The target was a jacalin-type lectin domain-containing protein from Laurasiatheria.

Target sequence: MLPWLTVALLWSPTCWAQQVYGPGGGTYFSTSRDFQNDITGIRVFIGPLGLIKSIQVRFGSSWSEKYGAPGGTPQEFLLQPGEYITRVDGSYKIFLRHLVIYTSYGHDATFGENGGRSFSAFPDGSEKVLTGVFGQHKPLGISSIGFDWDYPIVDP

Starting binder sequence: MDYAALSPAERARWVRIDRRVLRMIDRAFREWADHPDVELRARYFKYLRDYRAVVRRKLRLAQ

Predicted starting complex, target first:
């Protein structure tokens, strides 16, 4: 497997994909280690205070390592064959609290509880899909999150 | 020499993977070139180059 990479993005004025959301700080993480596979699922771990503590991403048939703080109750959404994530909404305070994913088949899934400042992340082109997640985490939760958008490996 | 042939579907898939890696390299030059952590930046670019070499080796017979 390819090594885990940390991504710290320079902020740009584009309204698509390359921004990082949240106050940041802590350890960098990135799921962009599997270039051979498309995302097939999202799993989020919710703490007792409703914040998102950590995240896992499914690439092909395998889940990534858990990125973020330990603990929490898992909530999971699996994509159907040929289904891709096309937009992510969310919210944060000091830590990530809430994510809503939207799919190419018109489905959505909600993780955590809305609170704080809201964001919307989507690609700069209509054929691009979510291909990775990156950010930073501290001992209590995810302090920043960002999204990679690119064309899928398998045509829909 | 690589004598193992890819099926048309397998080759098409690896071509799409190669294009994704190329786009990631191009994005890295635009977004990471000024990253303040020089060692992290160097590791990221090396990682992308090494992976591109693996993908290109897989596609060698198709060129």
């Amino acid at each position: 497997m390819l090594p885990w990479l940390t991504v710290a993005l320079l902020w740009s004025p584009t309204c698509w994909a390359q921004q990082v959301y949240g106050p940041g700080g802590g350890t960098y993480f990135s799921t962009s280690r599997d270039f051979q596979n498309d995302i097939t699922g999202i799993r989020v771990f919710i703490g007792p205070l409703g914040l998102i503590k950590s995240i896992q991403v499914r690439f092909g048939s395998s889940w990534s390592e858990k990125y973020g703080a330990p603990g929490g109750t898992p909530q999971e959404f699996l994509l159907q064959p040929g289904e891709y994530i096309t937009r992510v909404d969310g919210s944060y305070k000091i830590f990530l609290r809430h994510l809503v994913i939207y799919t190419s088949y018109g489905h959505d899934a909600t993780f955590g509880e809305n609170g704080g400042r809201s964001f919307s992340a989507f690609p700069d082109g209509s054929e691009k899909v979510l291909t990775g997640v990156f950010g930073q985490h501290k001992p209590l939760g995810i302090s920043s999150i960002g999204f990679d958008w690119d064309y899928p490996i398998v045509d829909p | 020499m690589d004598y193992a042939a890819l099926s048309p579907a397998e080759r098409a898939r690896w071509v799409r993977i190669d294009r994704r890696v190329l786009r990631m390299i191009d994005r890295a030059f635009r977004e990471w070139a000024d990253h303040p952590d020089v060692e992290l930046r160097a590791r990221y670019f090396k990682y992308l180059r090494d992976y591109r070499a693996v993908v290109r080796r897989k596609l060698r017979l198709a060129q």

Nothing here was measured experimentally; all structures and binding effects were predicted by computation.

## Trial 1

The variant with p.Ala28Tyr, p.Glu31Tyr, p.His35Asn and p.Leu40Arg was compared with its parent, the starting binder, and its predicted binding was judged better. The binder shifted, and both new tyrosines on helix 1 found partners. Tyr28 hydrogen-bonded to target Arg33, where alanine had made no lasting contact. Tyr31 lay against target Tyr28 and Phe29 and bonded to the latter's backbone, whereas glutamate had only grazed target Gln18. Binder positions 35 and 40 stayed unengaged. No change could be credited alone, and all four entered the new parent.

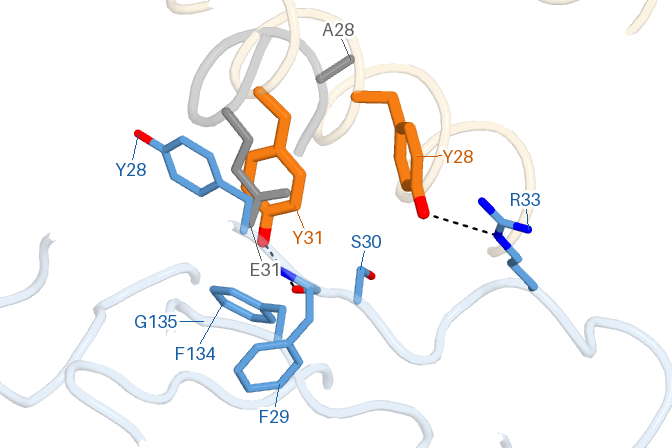
Changes p.Glu31Tyr and p.Ala28Tyr near target Tyr28, Phe29 and Arg33, with old side chains gray, new ones orange and target residues blue. In every panel, a dashed line is a polar contact in that particular model; only those that persist from model to model count as bonds in the text.

## Trial 2

The p.Arg20His variant looked like a far worse binder than the parent in prediction, and was dropped. Arg20, on helix 1, had formed a salt bridge with target Asp38 and hydrogen bonds to the backbone of target Asn37 and Tyr151. The variant could not be placed reliably, probably because histidine lacked arginine's reach and dependable charge.

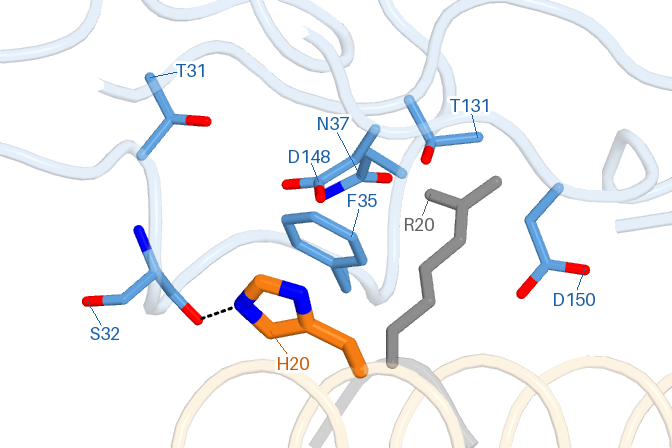
Change p.Arg20His near target Asn37, Thr131 and Asp150.

## Trial 3

The p.Arg30Thr variant was predicted to engage the target about as strongly as the parent, which was kept. On helix 1, a hydrogen bond to target Gln18 dwindled to a glancing contact as the binder shifted. That bond appeared dispensable.

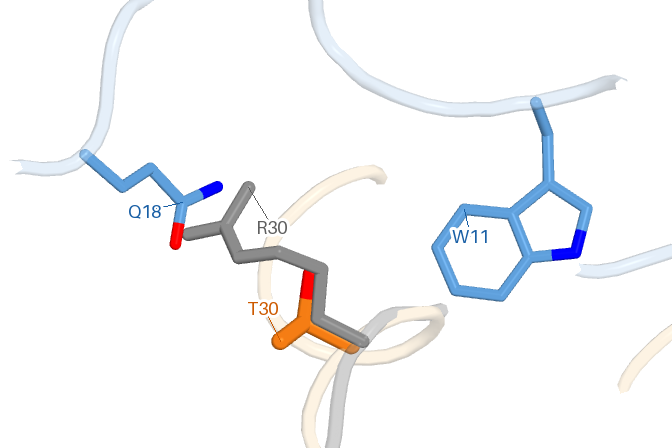
Change p.Arg30Thr near target Trp11 and Gln18.

## Trial 4

With p.Val21Gln, p.Arg27Lys, p.Tyr28Asp and p.Tyr31Arg, predicted affinity fell sharply, so the parent stayed. No trustworthy complex emerged. Binder Val21 had rested against target Phe35, and binder Arg27 had paired with target Asp148. Both recently added tyrosines were also removed, so the cause could not be isolated.

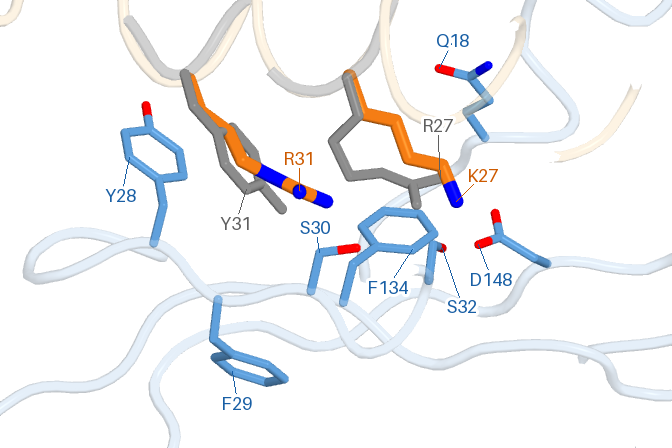
Changes p.Tyr31Arg and p.Arg27Lys near target Phe29, Phe134 and Asp148.

## Trial 5

Predicted affinity after p.Met24Thr stood far above that of the parent, and this variant replaced it. Methionine, on helix 1, had touched target Ser32 and Phe35; threonine kept only Phe35. The binder shifted, bringing its Ile25 against target Phe35, Val21 against target Gln36 and Arg20 against target Asp150, while its Arg13 lost contacts. The shorter side chain may have let the helix settle more favorably.

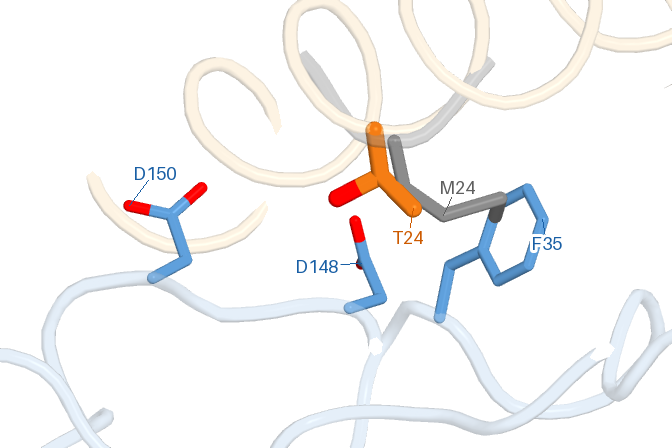
Change p.Met24Thr near target Phe35, Asp148 and Asp150.

## Trial 6

The variant with p.Arg23Tyr, p.Tyr31Leu, p.Pro36Thr and p.Tyr44Arg was judged far worse than the parent in predicted binding, and was discarded. Its placement was uncertain. It removed side chains that had linked binder Arg23 to target Asp150 by charge, Tyr31 to target Asp148 and Tyr44 to target Ser30 by hydrogen bonds, and loop residue Pro36 to target Tyr28 by packing. Any of these could have mattered.

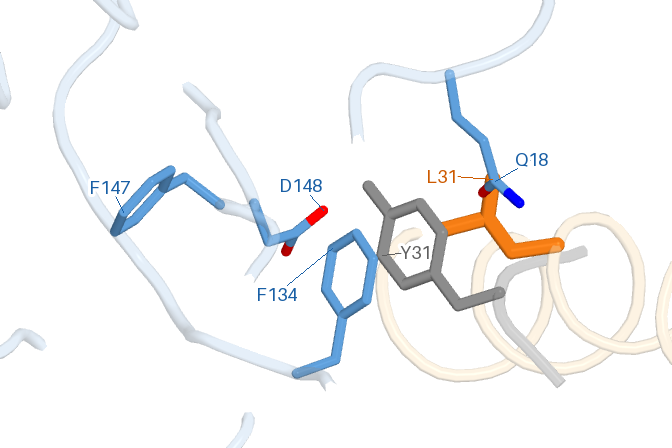
Change p.Tyr31Leu near target Gln18, Phe134 and Asp148.

## Trial 7

The p.Arg30Phe variant looked like a much poorer binder than the parent when modelled, and was set aside. Arginine had only brushed target Gln18, whereas the ring touched target Cys15, Trp16 and Gln18. The binder shifted and lost the contacts gained in trial 5. Since threonine had been tolerated here, the bulky ring may have drawn the helix out of position.

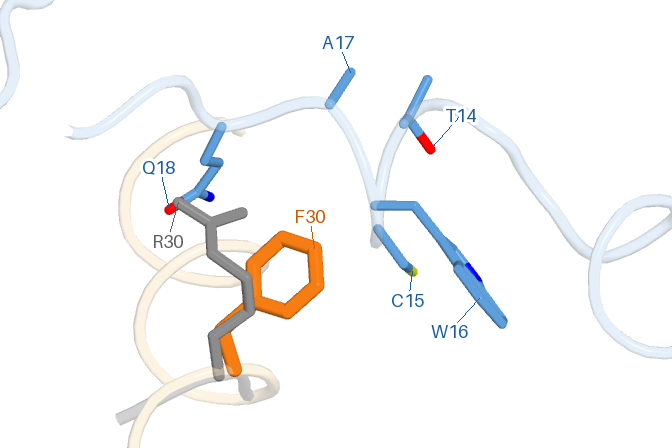
Change p.Arg30Phe near target Cys15, Trp16 and Gln18.

## Trial 8

The p.Tyr31Glu variant was predicted to engage the target far less strongly than the parent, which remained. Tyrosine had by then lain against target Gln18, Phe134 and Asp148, hydrogen-bonding to the last. The variant had no dependable placement. Losing the ring and hydroxyl was a plausible cause, perhaps aggravated by a negative charge near target Asp148.

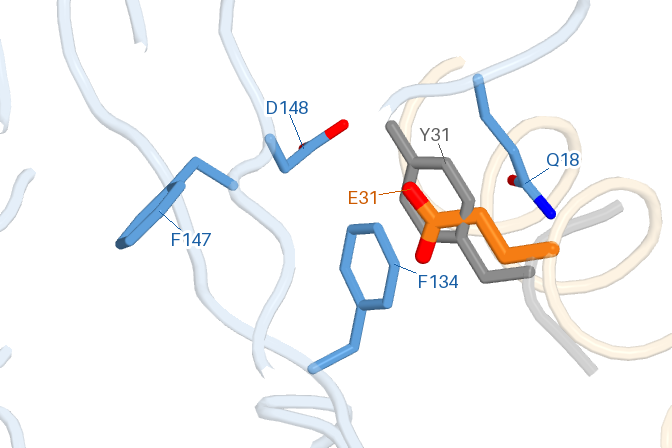
Change p.Tyr31Glu near target Gln18, Phe134 and Asp148.

## Trial 9

For p.Arg40Lys, computed affinity fell steeply, and arginine was retained. In the parent, this helix 2 residue had hydrogen-bonded to the backbone of target Tyr28, a residue that lysine hardly reached. Both are positive, suggesting that arginine's length and bonding geometry mattered beyond its charge.

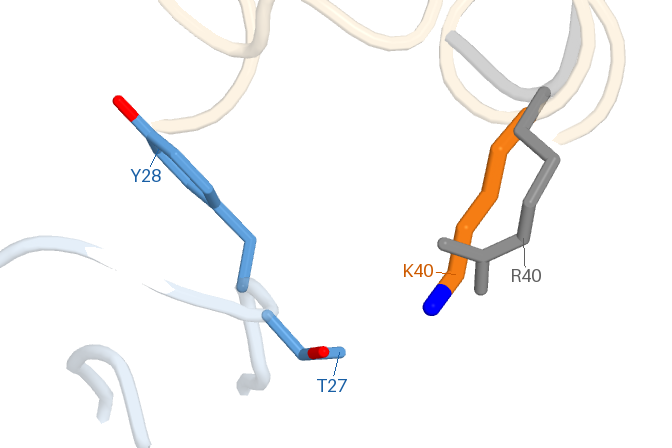
Change p.Arg40Lys near target Thr27 and Tyr28.

## Trial 10

Predicted affinity after p.Leu48Phe stood far below that of the parent, so the change was abandoned. Leucine, on helix 2, had nestled against target Phe35. The variant could not be positioned with confidence; the larger, rigid ring may have crowded that spot.

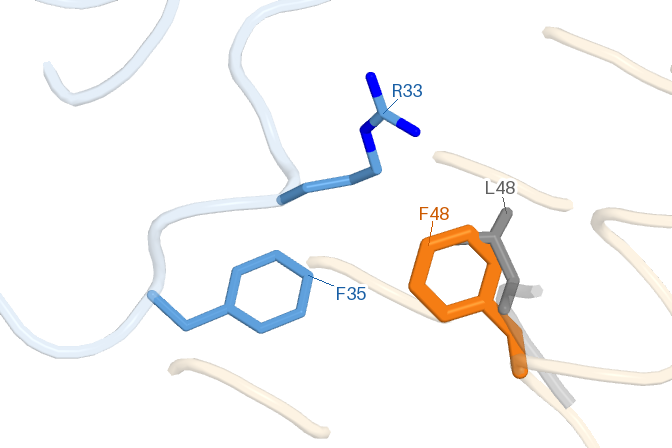
Change p.Leu48Phe near target Arg33 and Phe35.

## Trial 11

The variant with p.Arg20Tyr, p.Thr24Asn, p.Arg27Met and p.Arg40Tyr was judged far worse in predicted binding, and the parent stayed. No credible complex was obtained. Binder Arg20 had formed a salt bridge with target Asp38, and Arg27 with target Asp148 and Asp150. Removing positive charges from this acidic patch probably hurt, though the four effects were inseparable.

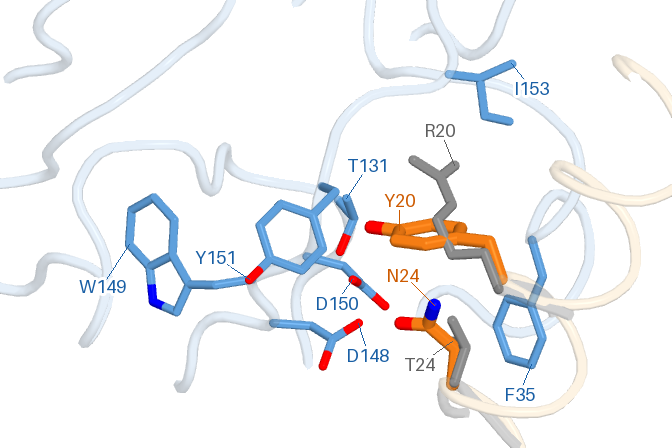
Changes p.Arg20Tyr and p.Thr24Asn near target Phe35, Asp150 and Tyr151.

## Trial 12

The p.Asp18Tyr variant looked like a better binder than the parent in prediction, and was carried forward. This helix 1 position remained marginal: aspartate had skimmed target Gln36, and tyrosine skimmed target Phe35. As the binder shifted, its Trp14 reached target Phe35 and its Arg13 regained target Gln36 and Ile153, while other contacts disappeared. These exchanges did not clearly explain the gain.

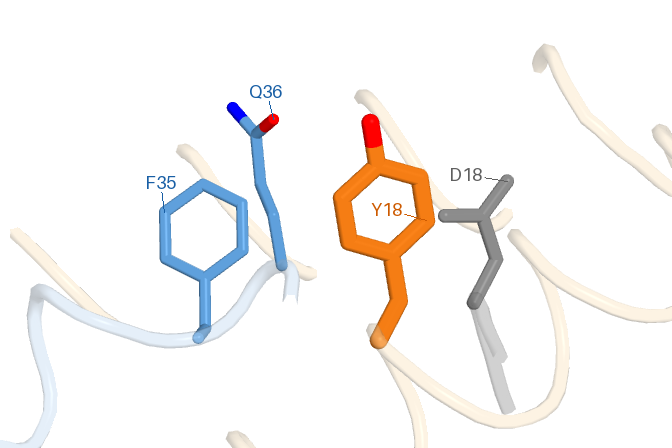
Change p.Asp18Tyr near target Phe35 and Gln36.

## Trial 13

The variant with p.Arg20Trp, p.Thr24Ser, p.Asn35Met and p.Tyr51Gln was predicted to engage the target much less strongly than the parent, and was dropped. It sat differently, with binder Trp20 against target Ser32 and Phe35 and the salt bridge to target Asp38 gone. The other three new residues made no lasting contact, forfeiting hydrogen bonds from binder Asn35 to target Tyr28 and from binder Tyr51 to the backbone of target Ser32.

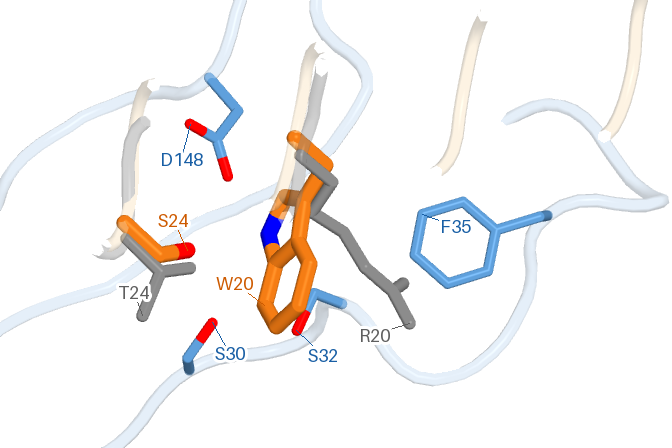
Changes p.Arg20Trp and p.Thr24Ser near target Ser32 and Phe35.

## Trial 14

For p.Arg20Ile, predicted affinity fell far below that of the parent, which was kept. The variant's placement was unreliable. Isoleucine could supply neither the salt bridge to target Asp38 nor the hydrogen bond to the backbone of target Tyr151. Together with histidine's result, this suggested a need for a long, positive side chain.

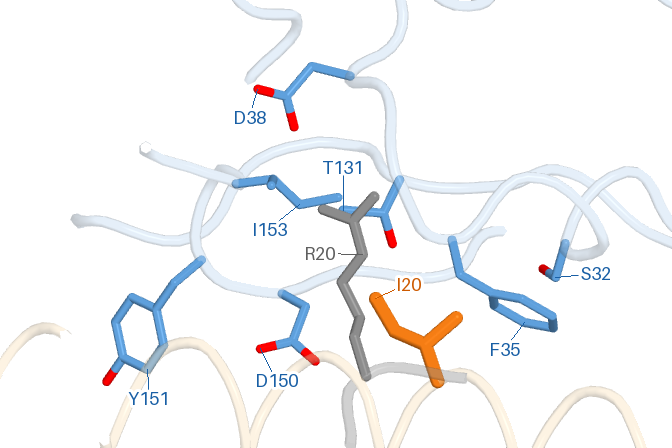
Change p.Arg20Ile near target Asp38, Tyr151 and Ile153.

## Trial 15

Computed affinity after p.Ile17Gln, p.Tyr31Glu, p.Arg40Leu and p.Tyr51Leu stood far below that of the parent, and none was adopted. No convincing complex emerged. Binder Ile17 had fitted against target Phe35, Gln36 and Ile153, a largely nonpolar site that probably suited glutamine poorly. However, p.Tyr31Glu had already been damaging alone, and two backbone-bonding side chains on helix 2 were also removed.

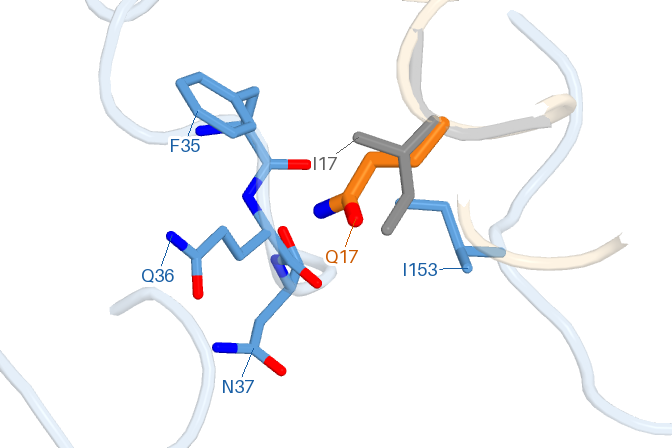
Change p.Ile17Gln near target Phe35, Gln36 and Ile153.

## Trial 16

The variant with p.Thr24Met, p.Tyr28Glu, p.Arg40Glu and p.Tyr51Arg was judged far worse in predicted binding, leaving the parent in place. Binder Tyr28 had touched target Phe134 and hydrogen-bonded to target Asp148; glutamate instead brought a like charge close to that aspartate, probably causing repulsion. Binder Glu40 lost the bond to the backbone of target Gly26, Arg51 moved to target Phe35, and Met24 reversed an earlier favorable change.

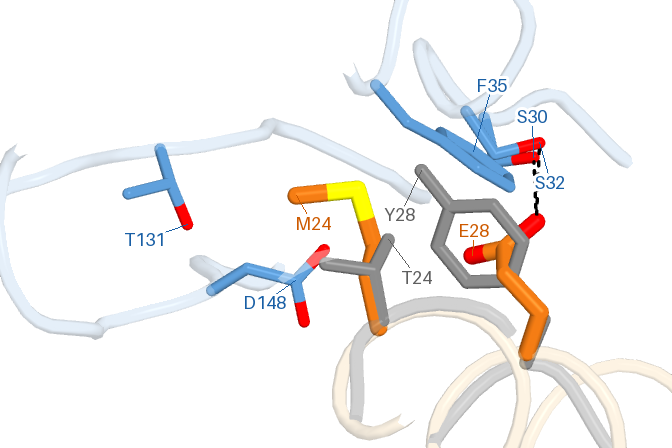
Changes p.Tyr28Glu and p.Thr24Met near target Ser30, Ser32 and Asp148.

## Trial 17

The variant with p.Ile17Phe, p.Tyr31Phe, p.Arg40Glu and p.Tyr47Trp looked like a far worse binder than the parent when modelled, and was discarded. Binder Phe17 kept isoleucine's partners, and Phe31 spread across target Val20, Tyr28, Phe134 and Gly135. However, binder Glu40 and Trp47 lost hydrogen bonds to target Gly26 and Arg33, respectively. The added aromatic contact apparently did not compensate.

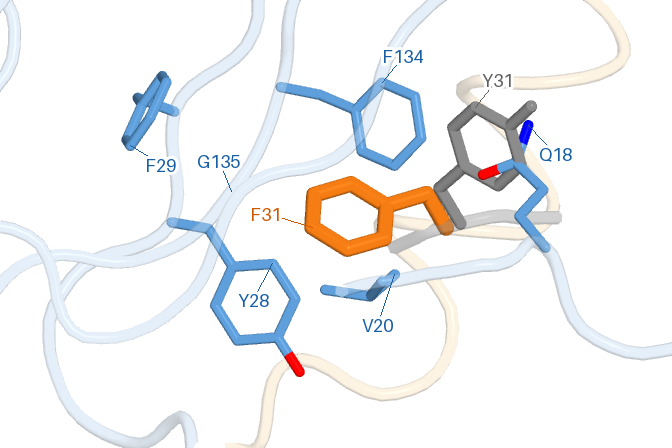
Change p.Tyr31Phe near target Val20, Tyr28 and Phe134.

## What the predictions favored

The best design came from trial 12 and carried p.Asp18Tyr, p.Met24Thr, p.Ala28Tyr, p.Glu31Tyr, p.His35Asn and p.Leu40Arg. It was predicted to bind far better than the starting binder, with a confidently modelled interface.

Final binder sequence: MDYAALSPAERARWVRIYRRVLRTIDRYFRYWADNPDVERRARYFKYLRDYRAVVRRKLRLAQ

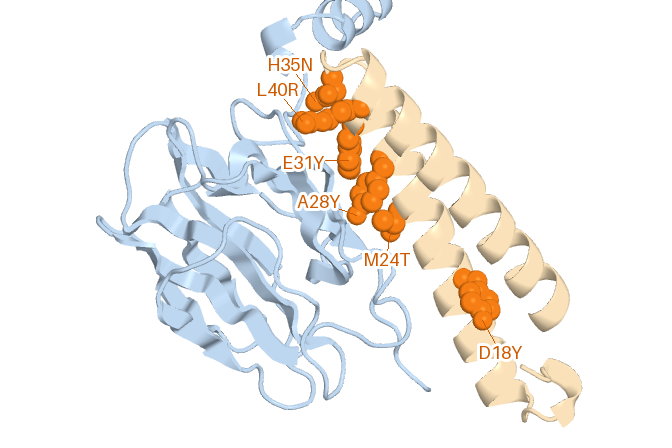
The final complex, with the target pale blue, the binder pale orange and side chains differing from the start as orange spheres.

The predictions favored arginines facing the target's acidic residues, above all binder Arg20 at target Asp38, with Arg23 and Arg27 at target Asp150. Around target Phe35, they favored nonpolar contact from binder Trp14, Ile17 and Val21, and threonine over methionine at binder position 24. Binder Tyr28, Tyr31 and Trp32 supplied rings against target Phe134. On helix 2, Arg40, Tyr47 and Tyr51 supplied hydrogen bonds, and tyrosine was preferred to aspartate at position 18 on helix 1.

Single changes argued against replacing binder Arg20 or Arg40, placing glutamate at position 31, or introducing phenylalanine at 30 or 48. Grouped changes gave a weaker warning against acidic side chains near target Asp148.